Client: The target is a YciE/YciF family protein from Deinococcus.

Target sequence: MSFNQNGKGLHSQSQGFEKAFLDQLQDVYDAETQLLTALPKMQQAATSQELKQLFQQHLEQTRQQKERLEQVFQAIGQPAQAKTCPAMRGLIKEAEEIIQEEGRDPEVLDAALIGAAQKVEHYEIATYGTLRTWAEVLGHQEAVASLEATLSEEKQADQLLTSAAESNINRRAANS

Starting binder: QELTKEQEEIVYQKLKQIARKGASAAEIYNAALAIRKEYKKAGYEWPFKSMALQVLEILRARKNDPNF

Predicted structure:
């Protein structure tokens, strides 16, 4: 250990960074838990079979991703505990407002649900990207593998939602 | 009983081939889990930490090694 800036050792800086990593890990664990409740509601509200299938697929992936987070907690010697994620709560509240609004054209509803789901995916891409990088810096090598696996799934999910949005637009154009 | 050195090499080559075909990090990770499950059925342990580290090694080698 050396003291080179502000009189603090590298061990002290690492401990602060470990806490930030744990806090963010607990935050995304809550986010995955919230999403397990929200995705069935979004799937039920969706009208196109393509979109219903995408939400069902994503629900299955989210279960696996929550399990991967439990493995990350185990790898770093910490209990799998959630802390309320305000960002995901806000994103899910917006999705719930879309579901609850009556009188929407079914194709407009599906377009809005795709948009809400893509906001969720971009939250997850940013969060897992951050966690993967912090895990590397902190030397949590087992966690890096698990976080990279989830990050790749979220990037793929985002691409699938973009394709669904484009298919929705094309179907609407053909039917108009 | 843990994997023999020969079994570890076989596993590494299987995962490397999957990675060379362009598999995502999730696909490589899940292939490793499936291999771990099969070895457990055969009476061999591949510790989870060792599996995760091998997946990471392959991902890093694919990214950084031009001869991968």
């Amino acid at each position: 250990m050396s003291f080179n800036q502000n009189g603090k050792g590298l061990h002290s800086q690492s401990q602060g960074f470990e806490k930030a990593f744990l806090d963010q890990l607990q935050d995304v664990y809550d986010a995955e838990t919230q999403l397990l409740t929200a995705l069935p509601k979004m799937q039920q509200a969706a009208t196109s079979q393509e979109l219903k299938q995408l939400f069902q697929q994503h629900l299955e992936q989210t279960r696996q991703q929550k399990e991967r987070l439990e493995q990350v907690f185990q790898a770093i010697g910490q209990p799998a505990q959630a802390k309320t994620c305000p960002a995901m709560r806000g994103l899910i509240k917006e999705a719930e407002e879309i579901i609850q609004e009556e009188g929407r054209d079914p194709e407009v509803l599906d377009a809005a649900l795709i948009g809400a789901a893509q906001k969720v995916e971009h939250y997850e891409i940013a969060t897992y990207g951050t966690l993967r990088t912090w895990a590397e810096v902190l030397g949590h090598q087992e966690a890096v593998a698990s976080l990279e696996a989830t990050l790749s799934e979220e990037k793929q999910a985002d691409q699938l939602l973009t394709s669904a949005a484009e298919s929705n637009i094309n179907r609407r154009a053909a039917n108009s | 009983q843990e994997l023999t050195k020969e079994q570890e090499e076989i596993v590494y080559q299987k995962l490397k081939q999957i990675a060379r075909k362009g598999a995502s990090a999730a696909e490589i990770y899940n292939a490793a889990l499936a291999i771990r499950k099969e070895y457990k059925k055969a009476g061999y342990e591949w510790p989870f930490k060792s599996m995760a580290l091998q997946v990471l090694e392959i991902l890093r080698a694919r990214k950084n090694d031009p001869n991968f």

Consultant: All structures and binding effects here are model predictions, so experiments might show something different.

Client: What do the binder edits p.Glu9Tyr, p.Lys49Ala, p.Ala52Ser and p.Arg60Lys do?

Consultant: Glu9 has no steady contact. On the binder's third helix, Lys49 and Ala52 rest against target Glu142, and Arg60 hydrogen-bonds to target Gln141. The modelled interaction gets much weaker, with no reliable placement. Removing a positive charge beside Glu142 and shortening the hydrogen-bond donor could both contribute.

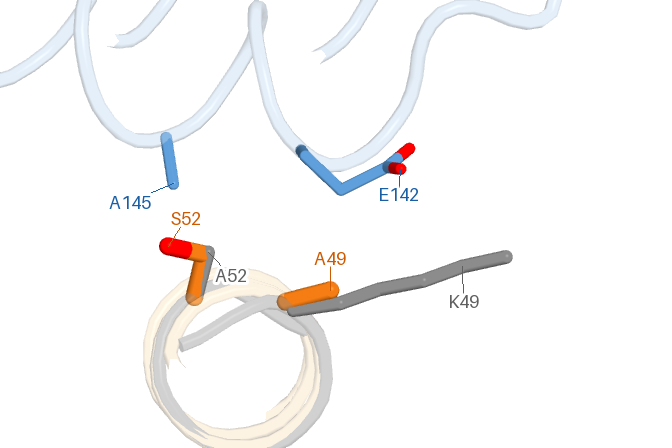
Binder edits p.Ala52Ser and p.Lys49Ala overlaid on the earlier pose near target Glu142 and Ala145, with old side chains gray, new ones orange and target residues blue. Dashes in these pictures mark polar contacts in a single prediction; the description keeps to bonds found in a majority of the models.

Client: What about p.Ser24Arg, p.Lys49Phe, p.Leu53Phe and p.Arg60Thr?

Consultant: Ser24, in a loop, grazes target Ser152. Lys49 meets target Glu142, while Leu53 and Arg60 meet Gln141. This mutant is far less likely to bind, by the model, and finds no dependable pose. Aromatic rings may be poor partners for those polar target residues.

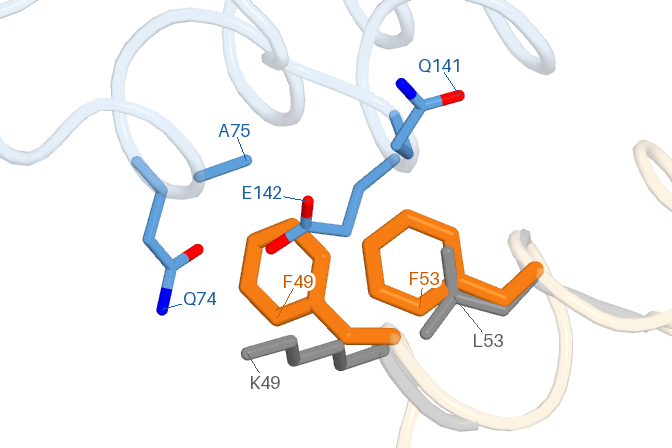
Edits p.Lys49Phe and p.Leu53Phe overlaid on the earlier pose near target Gln141 and Glu142.

Client: And p.Ala25Leu with p.Leu56Trp?

Consultant: Ala25, on the second helix, sits against target Glu148, and Leu56 lies on target Gln141 and Val144. The result is a large predicted loss, with no trustworthy pose. Both edits add bulk, which may hold the binder off the target's helix.

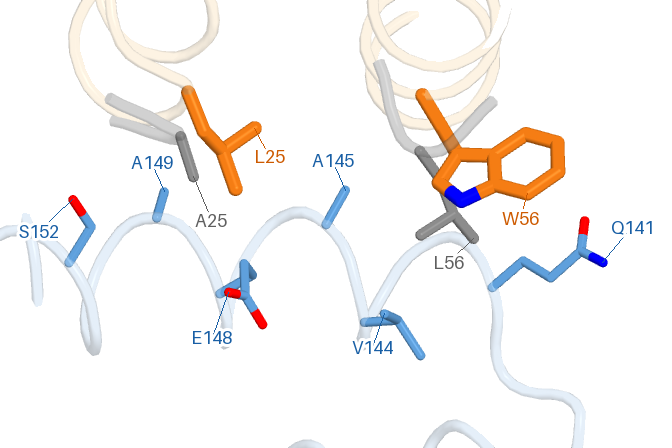
Edits p.Leu56Trp and p.Ala25Leu near target Gln141, Val144 and Glu148.

Client: How does a mutant with p.Ala25Met, p.Phe48Glu, p.Ala52Lys and p.Leu59Met fare?

Consultant: Ala25 and Leu59 touch target Glu148, Phe48 touches Gln71, and Ala52 touches Glu142. It is a much poorer predicted binder, and its placement is uncertain. Long side chains may not fit where the alanines were, and glutamate replaces a packing ring with a negative charge.

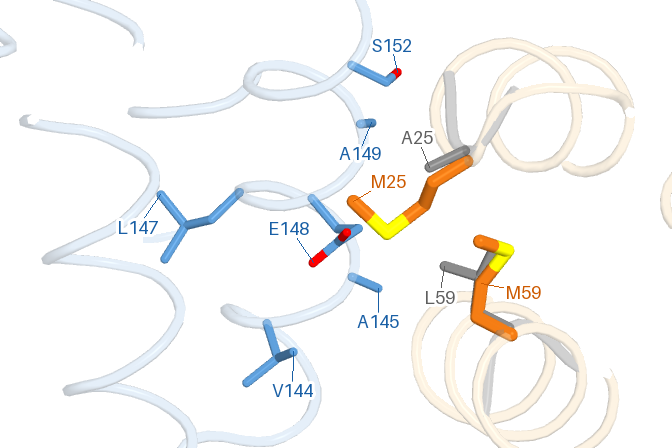
Edits p.Ala25Met and p.Leu59Met overlaid on the earlier pose near target Val144 and Glu148.

Client: What happens with p.Ala26Gly, p.Leu33Asn, p.Phe48Trp and p.Ala52Gly?

Consultant: Ala26 lies against target Ala149 and Glu153, and its backbone hydrogen-bonds to Ser152. Leu33 has no steady partner, Phe48 meets target Gln71, and Ala52 meets Glu142. The modelled interaction gets stronger, and this becomes the working design.

Trp48 spreads across target Gln71, Val72, Ala75 and Glu142. Gly26 keeps only the backbone bond, Gly52 just brushes Glu142 and Ala145, and Asn33 stays free. Elsewhere, binder Asn30 gains a hydrogen bond to target Glu153, Leu53 reaches Glu142 and Val55 reaches Ala145, while Tyr29 loses its hydrogen bond to Ser146. The broader indole ring plausibly helps, but no edit is isolated.

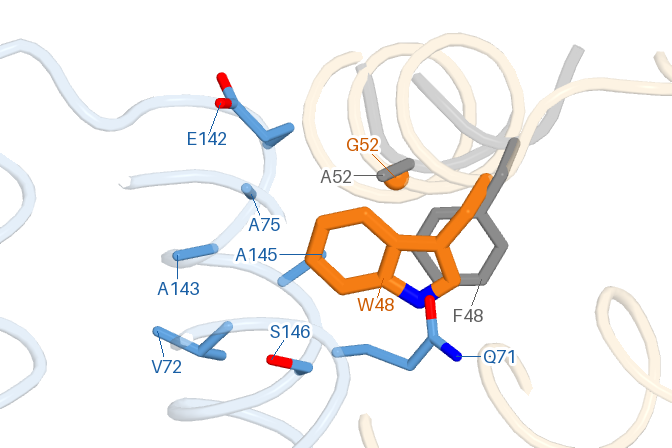
Edits p.Phe48Trp and p.Ala52Gly near target Gln71, Val72, Ala75 and Glu142.

Client: From there, what do p.Tyr29Leu and p.Leu56Phe do?

Consultant: Tyr29, on the second helix, covers target Arg68, Ala145, Ser146 and Ala149, and Leu56 covers Gln141 and Val144. Predicted binding gets much weaker, and no convincing pose remains. Leucine probably cannot span the surface that the tyrosine ring does.

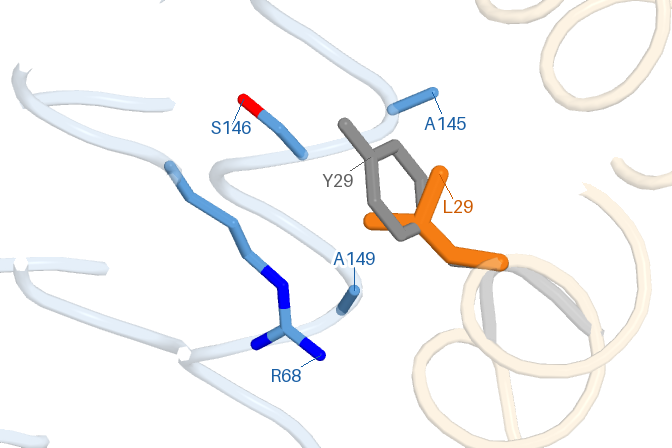
Edit p.Tyr29Leu overlaid on the earlier pose near target Arg68, Ser146 and Ala149.

Client: And p.Tyr29Thr with p.Arg60Met?

Consultant: Tyr29 occupies that patch beside target Arg68, and Arg60 hydrogen-bonds to target Gln141. A large predicted loss follows, with the placement unresolved. Threonine offers a hydroxyl without the ring, and methionine offers length without a hydrogen-bond donor, so either could be responsible.

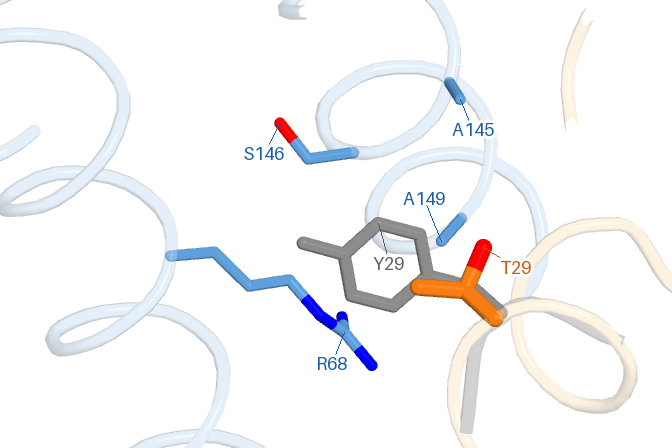
Edit p.Tyr29Thr overlaid on the earlier pose near target Arg68, Ala145 and Ala149.

Client: What about p.Ala25Ile and p.Asn30Ser?

Consultant: Ala25 rests on target Glu148, and Asn30 hydrogen-bonds to target Arg68 and Glu153. By the model, the mutant is much less likely to bind and has no settled pose. An amide can both donate and accept hydrogen bonds, suiting those opposite charges. Serine may be too short to bridge them, and isoleucine may crowd position 25.

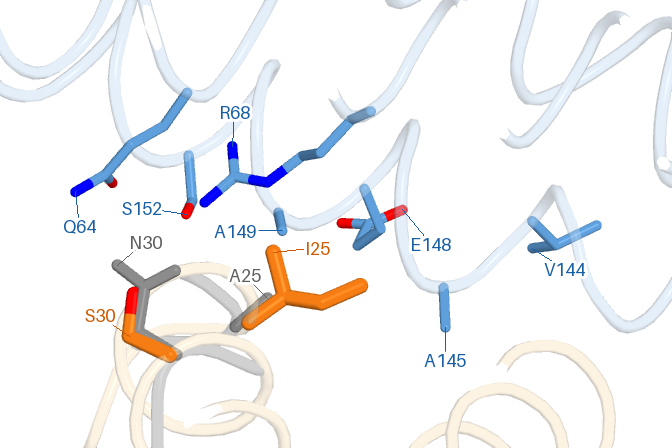
Edits p.Ala25Ile and p.Asn30Ser overlaid on the earlier pose near target Arg68 and Glu148.

Client: How about p.Ala25Gln, p.Trp48Arg, p.Leu56Asn and p.Arg60Lys?

Consultant: Ala25 touches target Glu148, Trp48 covers the patch around Val72, Leu56 meets Gln141 and Val144, and Arg60 bonds to Gln141. This is a far poorer predicted binder, lacking a reliable pose. Polar replacements at 48 and 56 likely give up nonpolar packing against the target's valines.

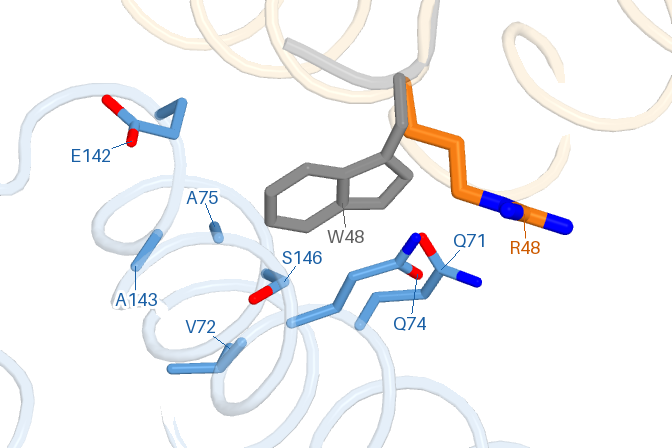
Edit p.Trp48Arg overlaid on the earlier pose near target Gln71, Val72, Ala75 and Glu142.

Client: What comes of p.Gly26Asn, p.Tyr29Gln, p.Asn30Tyr and p.Trp48Gln?

Consultant: Gly26 bonds through its backbone to target Ser152, and Asn30 bonds to Arg68 and Glu153. Tyr29 and Trp48 lie on the patches around target Ala149 and Val72, respectively. The modelled interaction weakens sharply, leaving no credible placement. Losing both aromatic rings is a plausible cause.

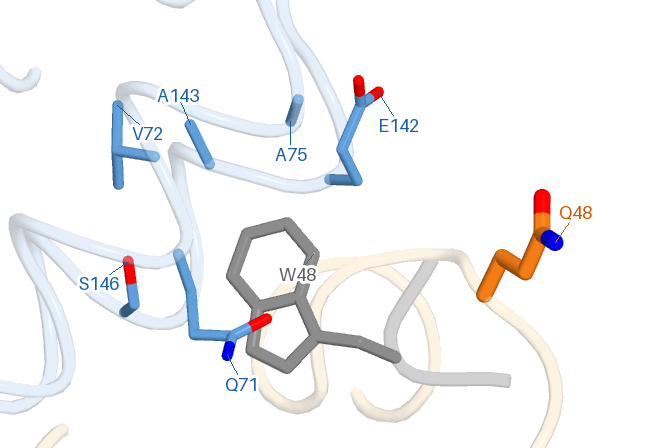
Edit p.Trp48Gln overlaid on the earlier pose near target Gln71, Val72 and Ala75.

Client: And p.Ala25Lys, p.Tyr29Asn, p.Lys49Pro and p.Arg60Lys?

Consultant: Ala25 contacts target Glu148, Tyr29 the Arg68 patch, Lys49 Glu142, and Arg60 Gln141. The predicted loss is large, and the pose is uncertain. Proline may distort the third helix, and any attraction between Lys25 and target Glu148 apparently cannot offset the other changes.

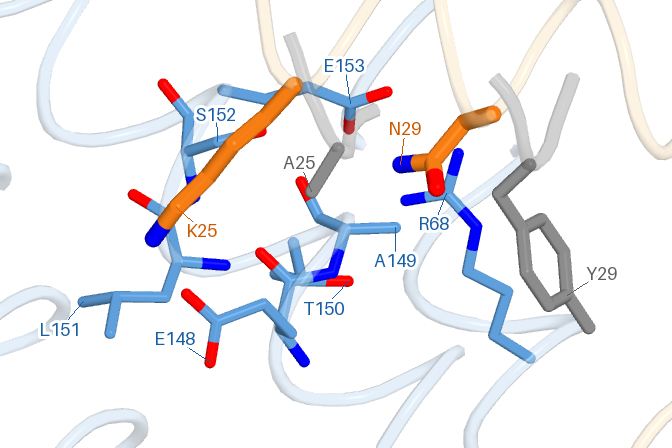
Edits p.Tyr29Asn and p.Ala25Lys overlaid on the earlier pose near target Arg68, Glu148 and Ala149.

Client: What do p.Asn30Asp, p.Leu53Phe, p.Leu56Phe and p.Leu59Phe give?

Consultant: Asn30 bridges target Arg68 and Glu153. Leu53 meets target Gln141 and Glu142, Leu56 meets Gln141 and Val144, and Leu59 only skims Glu148. The mutant is far less likely to bind, by the model, which cannot place it firmly. Aspartate may repel Glu153, and the rings may overcrowd this helix face.

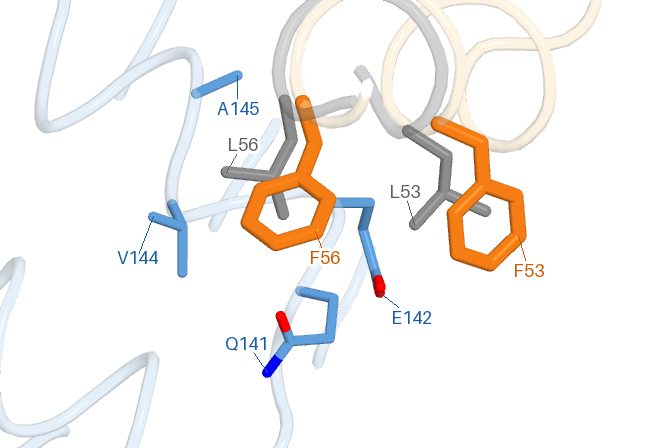
Edits p.Leu56Phe and p.Leu53Phe overlaid on the earlier pose near target Gln141, Glu142 and Val144.

Client: What if p.Tyr29Leu is paired with p.Arg60Ala?

Consultant: Tyr29 lies across target Arg68, Ala145, Ser146 and Ala149, and Arg60 bonds to Gln141. That makes a much poorer predicted binder, without a dependable pose. The two p.Tyr29Leu mutants fare alike, suggesting the ring matters, although alanine also removes a hydrogen-bond donor.

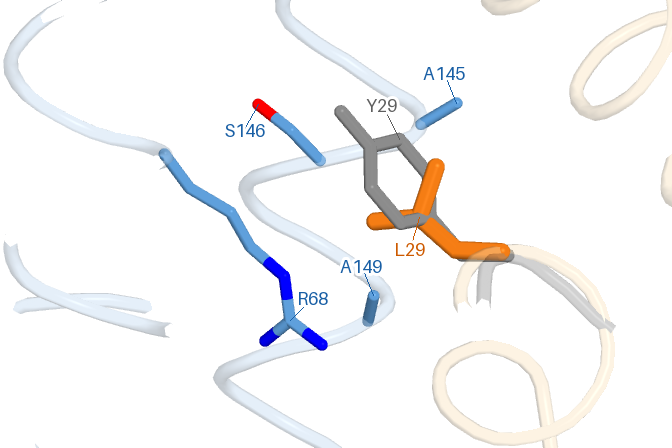
Edit p.Tyr29Leu overlaid on the earlier pose near target Arg68, Ala145 and Ser146.

Client: What about p.Gly52Ala and p.Val55Ile?

Consultant: Gly52 grazes target Glu142 and Ala145, and Val55 rests on Ala145. The predicted gain is large, and this mutant becomes the working design. The restored Ala52 sits against Glu142, and Ile55 stays on Ala145. Binder Trp48 adds target Ser146, while Tyr29 lets go of Ala145. Alanine favors helices more than glycine does, and the extra methyl groups may tighten the fit, though their shares cannot be separated.

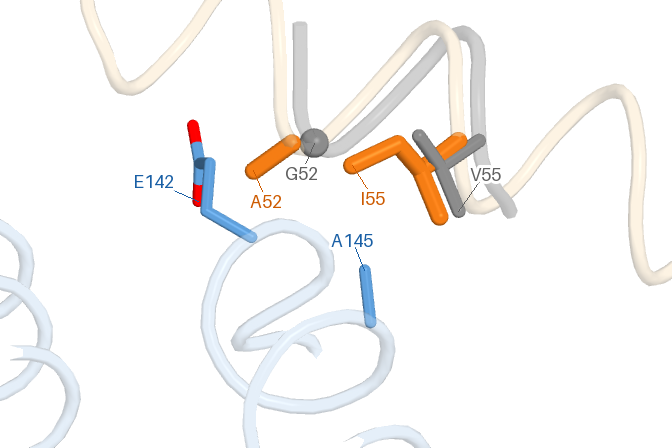
Edits p.Gly52Ala and p.Val55Ile near target Glu142 and Ala145.

Client: From that design, how do p.Glu27Arg, p.Ile55Leu, p.Leu59Asn and p.Arg60Thr fare?

Consultant: Glu27 brushes target Gln156, Ile55 meets Ala145, Leu59 meets Glu148, and Arg60 bonds to Gln141. The modelled interaction gets much weaker. Leu55 hardly reaches Ala145, and Arg27, Asn59 and Thr60 hold no steady contacts. The end of the third helix seems to lose its grip.

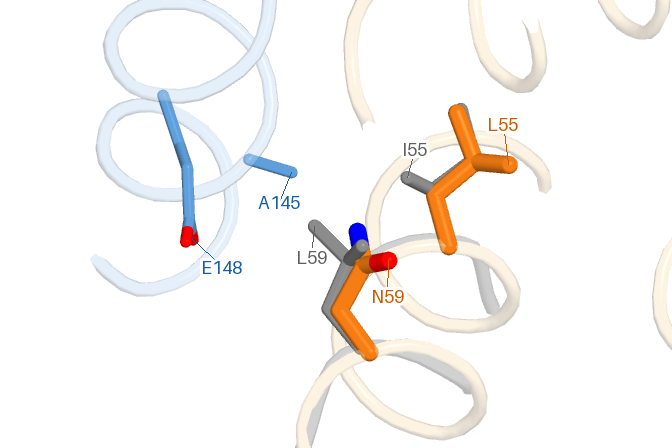
Edits p.Ile55Leu and p.Leu59Asn near target Ala145 and Glu148.

Client: And p.Trp48Tyr, p.Ile55Val, p.Leu56Trp and p.Arg60Asn?

Consultant: Trp48 covers target Gln71, Val72, Ala75, Glu142 and Ser146. Ile55 touches Ala145, Leu56 touches Gln141 and Val144, and Arg60 bonds to Gln141. This brings a large predicted loss. Tyr48 hydrogen-bonds to Ser146 but gives up Val72 and Glu142. Val55 and Trp56 keep the same partners, while Asn60 and binder Leu59 lose theirs. The new bond apparently cannot repay the lost contacts.

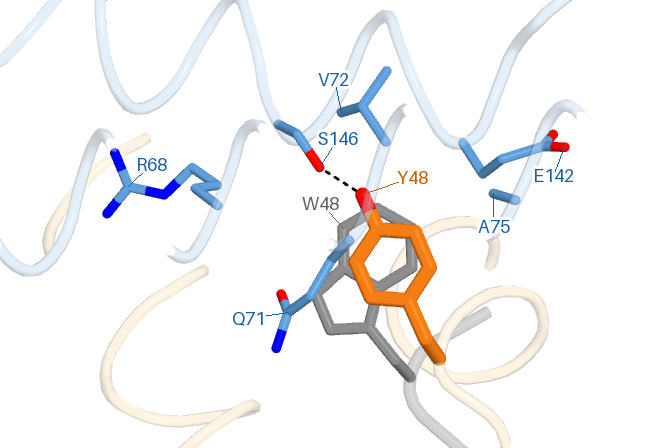
Edit p.Trp48Tyr near target Gln71, Val72, Ala75, Glu142 and Ser146.

Client: What happens with p.Lys49Tyr, p.Ala52Gly, p.Leu53Phe and p.Leu59Gln?

Consultant: Lys49 meets target Ala75 and Glu142, Ala52 meets Glu142, Leu53 meets Gln141 and Glu142, and Leu59 meets Glu148. The mutant is a far poorer predicted binder, with no reliable placement. Reshaping the surface facing Glu142 may be the cause. Gly52 also appears in an earlier predicted gain, so it cannot simply take the blame.

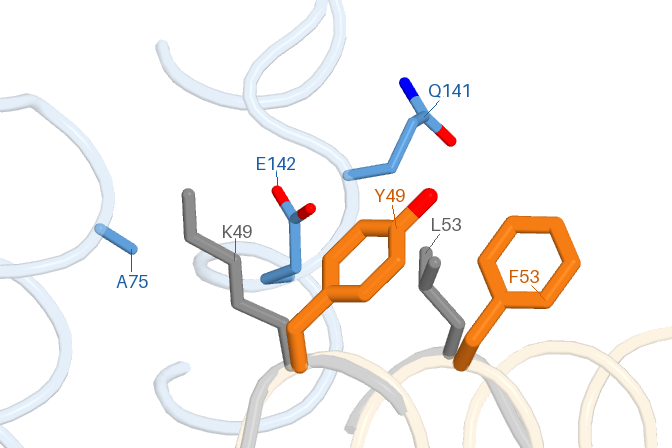
Edits p.Lys49Tyr and p.Leu53Phe overlaid on the earlier pose near target Ala75, Gln141 and Glu142.

Client: Which design is best overall?

Consultant: The one carrying p.Ala26Gly, p.Leu33Asn, p.Phe48Trp and p.Val55Ile. It is a far better predicted binder than the start, with a confidently modelled interface.

Its sequence: QELTKEQEEIVYQKLKQIARKGASAGEIYNAANAIRKEYKKAGYEWPWKSMALQILEILRARKNDPNF

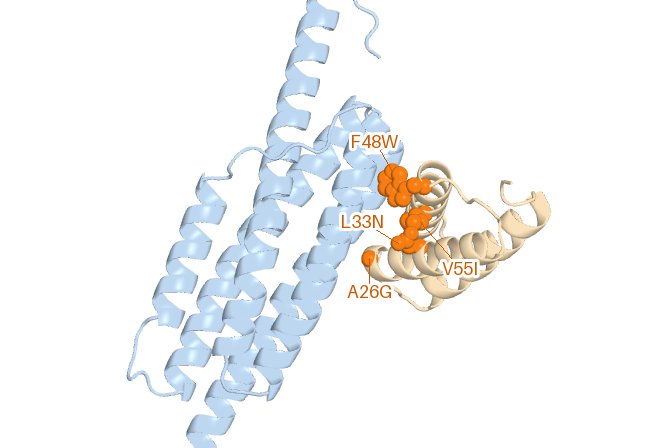
The whole final complex, with the target pale blue, the binder pale orange and side chains that differ from the start as orange spheres.

Client: So what does this target want from a binder?

Consultant: The predictions favor two binder helices lying close against the target's helices. On the second helix, they favor small residues at 25 and 26, facing target Glu148 and Ser152, tyrosine at 29 over Arg68 and Ala149, and asparagine at 30 between Arg68 and Glu153.

On the third, they favor tryptophan at 48 over the target's Val72 patch, lysine at 49 and alanine at 52 beside Glu142, and isoleucine at 55 on Ala145. Leucines at 53, 56 and 59 follow the target helix from Gln141 to Glu148, and arginine at 60 bonds to Gln141.

They disfavor bulk at 25, aromatic rings in place of those leucines, and replacing Tyr29, Trp48 or Arg60. Every mutant combines edits, so these preferences for individual positions remain inferences.